# Fitting an antibody to a rhodanese-like domain

How can one binder suit a surface that is both oily and charged? The target, a rhodanese-like domain-containing protein from Elusimicrobia bacterium UBA7019, sets aromatic side chains beside glutamates and a polar loop. Covering the aromatics releases water favorably, but covering polar groups is costly unless they find new partners.

Target sequence: MVKEISAQDFVKLDKTKITIIDMREETEYSDSHFEGSINIPVSKFWAGIDSIPKGKAVYVFCNSGYFSEEMVILLEERGYDATNVLGGYKEIKNFMI

Starting antibody Fv: VH: EVQLVESGGGLVKPGGSLKLSCAASGFNVGSYKMSWVRQSPEKRLEWVAEVSRGNGKKYYPDTLTGRFTISRDNAKNTLYLEMTSLRSEDTAMYYCASDLLGREYWGQGTLVTVSA VL: DIVMTQSPSSLAVSVGEKVTMSCRSSQSVLDEDEGINFLAWFQQKPGQSPKMLIYWADLLDSGVPDRFTGSGSGTDFTLTISSVQAEDLAVYYCKQSFGSHTFGGGTKLEIK

All structures and changes in binding here come from computation, not measurement. Numbering is sequential along each chain. Antibody residues are marked heavy or light, and unmarked residues belong to the target. Each step is compared with the template, the best design so far.

## Light D31F and light D58S

What happens to binding with light D31F and light D58S? It is predicted to go up, and this becomes the template. Light Asp31 in CDR-L1 has no steady contact, whereas light Phe31 rests against Tyr66, plausibly a good aromatic pairing. Nearby, light Asp33 gains a salt bridge with Lys90. Light position 58 makes no lasting contact either way, though neither mutation is tested alone.

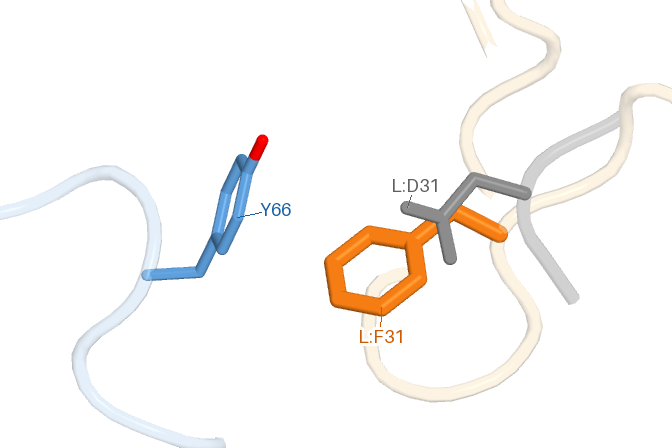
Light D31F beside Tyr66, with the old side chain gray, the new one orange and target residues blue. Each close-up shows one of several predicted models, with close polar atoms joined by dashes; the text counts only contacts that most of the models share.

## Heavy S31T

Does heavy S31T make the antibody less sticky toward the target? No, it is predicted to be about equally sticky, so the template stays. Threonine's extra methyl group turns a glancing CDR-H1 contact with Ile73 into packing, apparently too small a gain to matter.

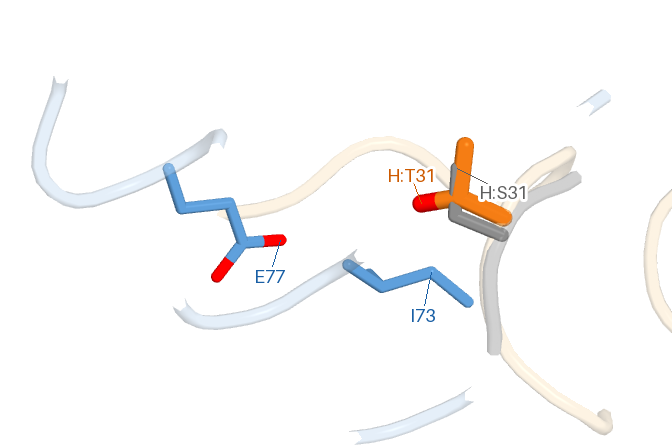
Heavy S31T with Ile73 and Glu77.

## Heavy K33R and light I36K

Is binding enhanced by heavy K33R with light I36K? Yes, in the prediction, and both are carried forward. Heavy Arg33 forms a salt bridge with Glu70, which the lysine never steadily contacts. Light Lys36 lies against Phe67 as the isoleucine does, but adds a salt bridge with Glu25. Either new charge pair could contribute.

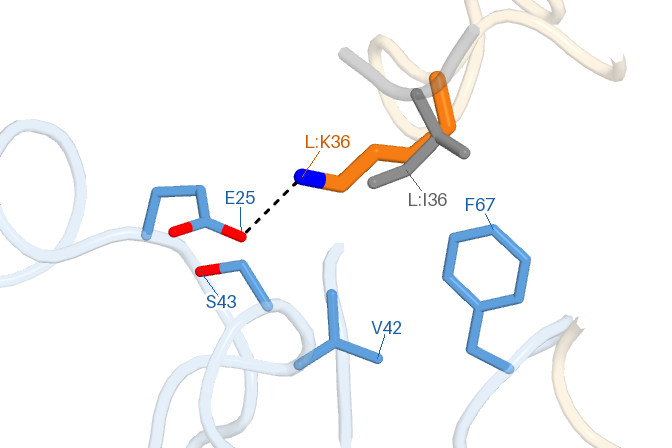
Light I36K with Glu25, Val42, Ser43 and Phe67.

## Heavy R53N

What does heavy R53N do to binding? It likely goes up, giving a new template. In CDR-H2, arginine's salt bridges with Glu69 and Glu70 give way to asparagine's hydrogen bond to Glu70, while packing against Ile73 persists. Heavy Asn28 also takes over from heavy Tyr32 at Glu77. The contacts do not clearly explain the gain, though the smaller residue may let the loops settle better.

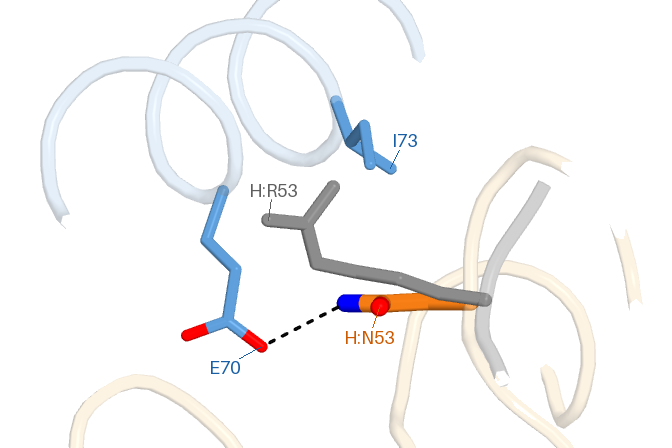
Heavy R53N near Glu70 and Ile73, with the old binder laid onto the new pose.

## Light D33Y and light E34D

With light D33Y and light E34D, does the antibody become less sticky? Yes, far less in the model, and the template stands. Light Tyr33 only grazes the target, giving up aspartate's salt bridge and backbone hydrogen bond with Lys90. Light Asp34, shorter than glutamate, keeps a hydrogen bond to Ser64 but loses those to the Asn63 and Ser64 backbone, along with packing against Cys62 and Asn63. Both mutations plausibly loosen the hold of CDR-L1.

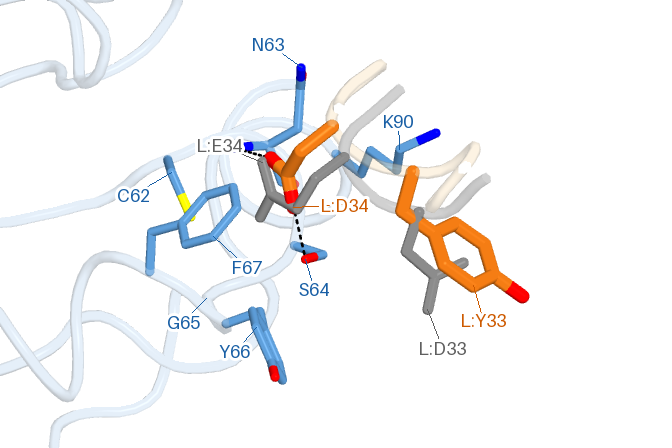
Light E34D and light D33Y with the Cys62 to Phe67 stretch and Lys90.

## Heavy L100F and light L59F

Do heavy L100F and light L59F enhance binding? No, predicted binding is essentially unaltered, and neither is kept. Heavy Phe100 in CDR-H3 trades leucine's contacts with Phe45 and Trp46 for Met71. Light Phe59 adds Glu25 to its Ser43 contact, but the light chain's salt bridges with Glu25 and Lys90 disappear. Gains and losses may cancel.

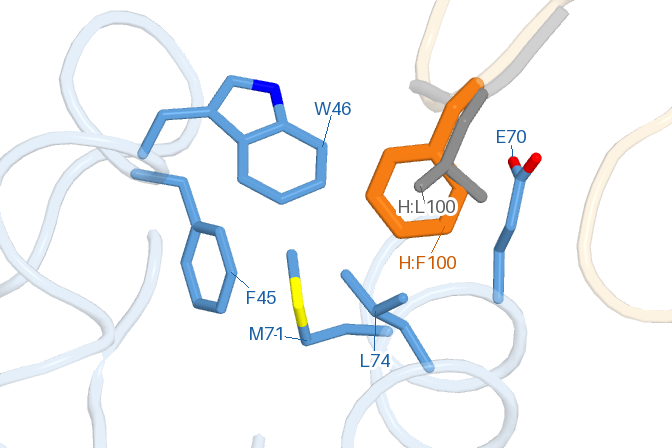
Heavy L100F with Phe45, Trp46, Glu70, Met71 and Leu74.

## Heavy L101Q and heavy R103I

What happens to binding with heavy L101Q and heavy R103I? It likely drops sharply, so the template is unchanged. Heavy Gln101 adds hydrogen bonds to Glu70 and the Phe67 backbone, but loses leucine's Phe45 contact and puts a polar amide among Val42, Phe67 and Met71. Heavy Ile103 loses arginine's packing against Trp46. The added bonds apparently cannot repay these costs.

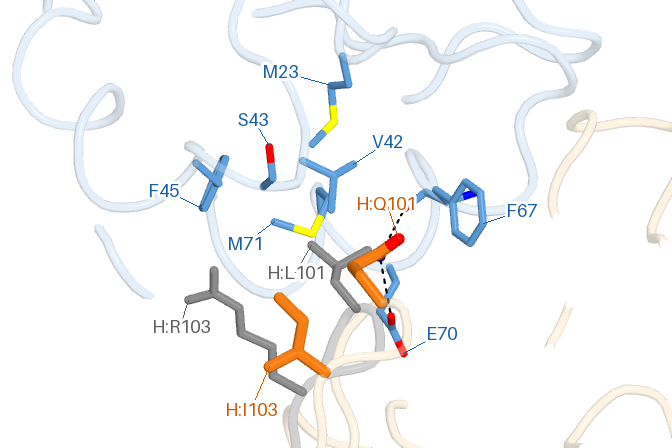
Heavy L101Q and heavy R103I with target residues including Val42, Phe45, Phe67, Glu70 and Met71.

## Heavy L101G and light E34D

Is the antibody less sticky with heavy L101G and light E34D? Yes, the predicted loss is large, and both are dropped. Heavy Gly101 keeps the backbone hydrogen bond to Glu70 but has no side chain to cover Phe45 and Phe67. Light Asp34 retains its loop hydrogen bonds this time, yet again loses packing against Cys62 and Asn63. Poorer filling at either position could be responsible.

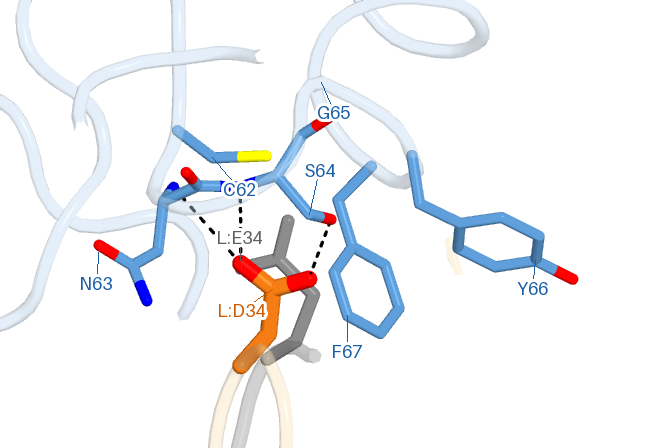
Light E34D with Cys62, Asn63, Ser64, Gly65, Tyr66 and Phe67.

## Heavy R33K

Is binding enhanced by heavy R33K? No, it is computed to be about the same, and the template keeps arginine. Lysine merely brushes Tyr66 and Glu70, so the salt bridge with Glu70 seems dispensable. That hints that light I36K mattered more when it arrived together with heavy K33R.

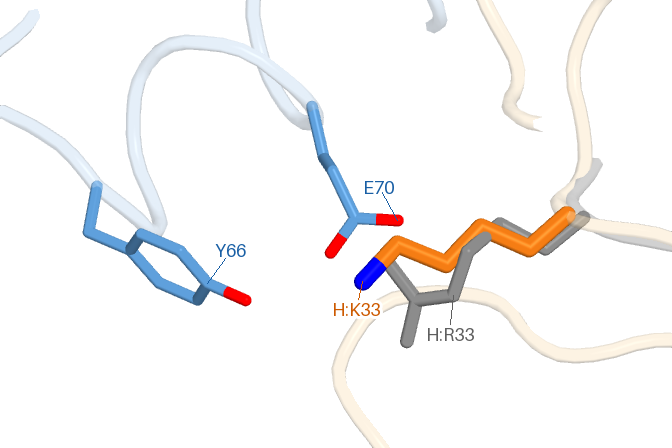
Heavy R33K with Tyr66 and Glu70.

## Light D33G and light F38L

How does binding respond to light D33G and light F38L? It is expected to fall steeply, leaving the template in place. Light Gly33 preserves the backbone hydrogen bond to Lys90 but cannot form the salt bridge. Light Leu38 hardly reaches Phe67, whereas phenylalanine lies against both Tyr66 and Phe67. Lost aromatic packing, lost charge pairing or a floppier loop could each contribute.

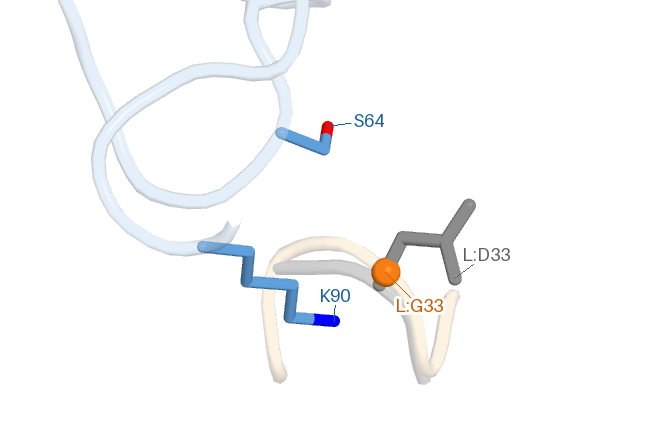
Light D33G with Ser64 and Lys90.

## Heavy R33T and heavy L100Y

Do heavy R33T and heavy L100Y make the antibody less sticky? Yes, much less by prediction, so neither is adopted. Heavy Thr33 loses the Glu70 salt bridge and, unlike lysine, also removes the positive charge near that acid. Heavy Tyr100 gains a hydrogen bond to the Glu70 backbone but loses leucine's contact with Phe45. Its hydroxyl may sit poorly in these oily surroundings.

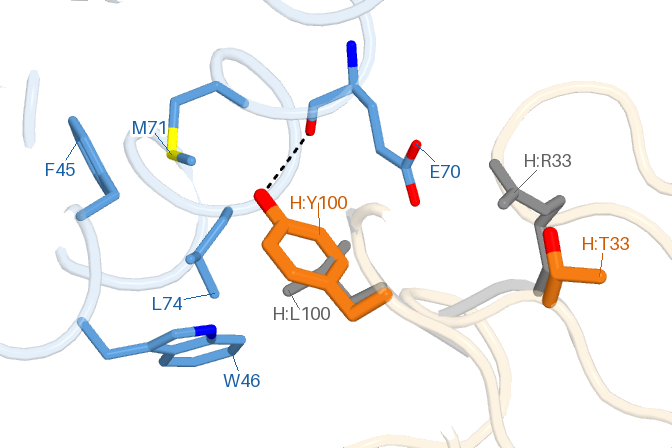
Heavy L100Y and heavy R33T with Phe45, Trp46, Glu70, Met71 and Leu74.

## Heavy N53D and light D33E

Is binding enhanced by heavy N53D with light D33E? No, it is diminished in the model, and the template holds. Heavy Asp53 replaces a hydrogen bond to Glu70 with a nearby negative charge that probably repels it. Light Glu33 rests against Ser64 and loses aspartate's bonds to Lys90, so keeping a charge does not guarantee keeping its partner.

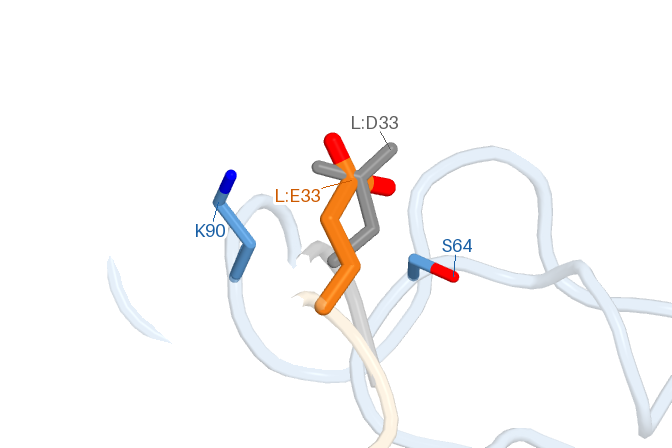
Light D33E with Ser64 and Lys90.

## Heavy L100Y and heavy L101K

What happens to binding with heavy L100Y and heavy L101K? It likely goes far down, and the pair is discarded. Heavy Tyr100 hydrogen-bonds to Trp46 but loses contact with Phe45 and Glu70. Heavy Lys101 packs only against Met71, giving up leucine's hold on Phe45, Phe67 and Glu70. A charged side chain probably suits this hydrophobic patch poorly.

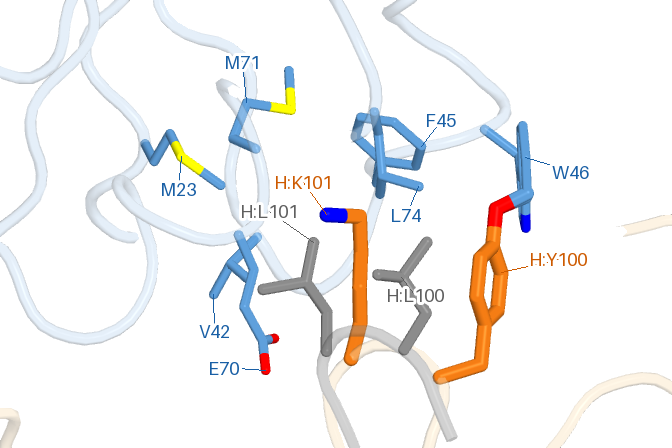
Heavy L101K and heavy L100Y with target residues including Phe45, Trp46, Glu70, Met71 and Leu74.

## Heavy S52K and heavy L101F

With heavy S52K and heavy L101F, does the antibody become less sticky? No, it is predicted to become stickier, and this is the new template. Heavy Phe101 gives up the backbone hydrogen bond to Glu70 but extends leucine's packing to Met23, Val42 and Met71. Heavy Lys52 just skims Glu69, where serine has no steady contact. Fuller hydrophobic packing looks the likelier cause, though the mutations are not separated.

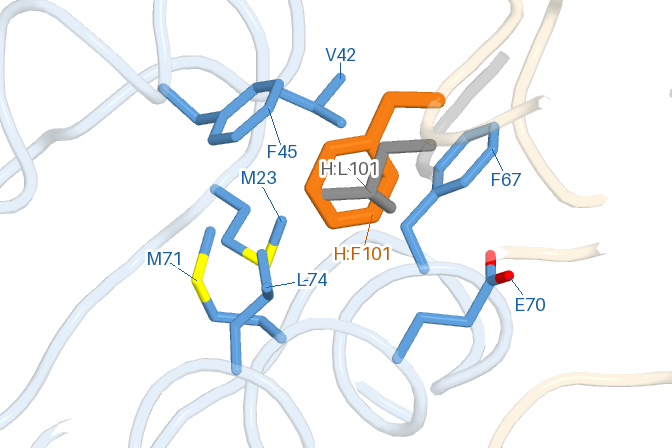
Heavy L101F with Met23, Val42, Phe45, Phe67, Glu70, Met71 and Leu74.

## Heavy R33K and light E34F

Do heavy R33K and light E34F enhance binding? No, predicted binding is greatly diminished, and the template is retained. Heavy Lys33 again loses the Glu70 salt bridge, a change that made little difference alone in an earlier template. Suspicion therefore falls on light Phe34, which still touches Tyr66 and Phe67 but cannot make glutamate's hydrogen bonds to Asn63 and Ser64. Light Lys36 also loses hold of Glu25 and Phe67.

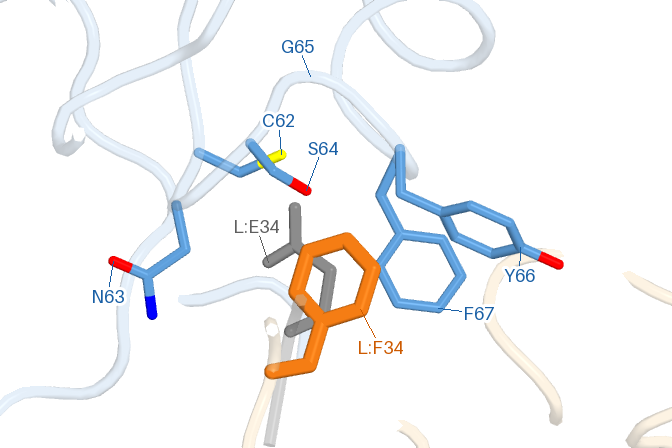
Light E34F with Cys62, Asn63, Ser64, Gly65, Tyr66 and Phe67.

## What does this target want from a binder?

The best design carries heavy K33R, S52K, R53N and L101F with light D31F, I36K and D58S. Its predicted binding is far better than the starting antibody's, and its interface is modelled with confidence.

Final sequence: VH: EVQLVESGGGLVKPGGSLKLSCAASGFNVGSYRMSWVRQSPEKRLEWVAEVKNGNGKKYYPDTLTGRFTISRDNAKNTLYLEMTSLRSEDTAMYYCASDLFGREYWGQGTLVTVSA VL: DIVMTQSPSSLAVSVGEKVTMSCRSSQSVLFEDEGKNFLAWFQQKPGQSPKMLIYWASLLDSGVPDRFTGSGSGTDFTLTISSVQAEDLAVYYCKQSFGSHTFGGGTKLEIK

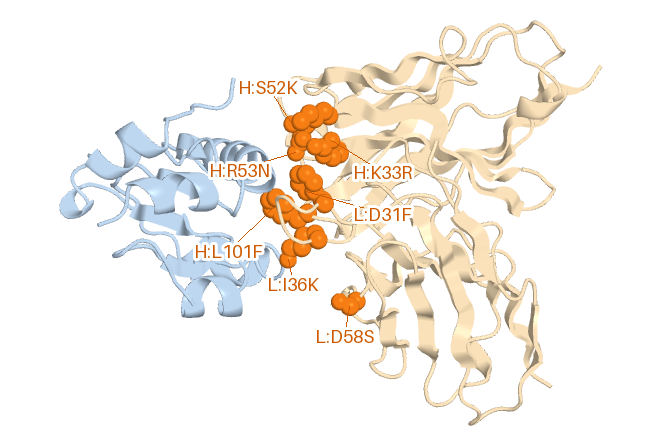
The final complex, with the target pale blue, the binder pale orange and side chains that differ from the start as orange spheres.

The predictions favor a hydrophobic core. Phenylalanine at heavy 101 fills the patch around Val42, Phe45, Phe67 and Met71, with leucine beside it at heavy 100. Light Phe31, Phe38 and Trp56 together cover Tyr66 and Phe67.

Around that core, they favor polar groups of the right length. Light Glu34 bonds to the loop at Asn63 and Ser64, light Asp33 pairs with Lys90, and light Lys36 pairs with Glu25. Near Glu70, neutral asparagine is preferred at heavy 53, while arginine or lysine serves at heavy 33.

They argue against glycine or a polar side chain at heavy 101, tyrosine at heavy 100, an acid at heavy 53, a smaller residue at light 38, and replacing light Asp33 or Glu34. These cautions all come from paired mutations, so the blame on any one position remains an inference.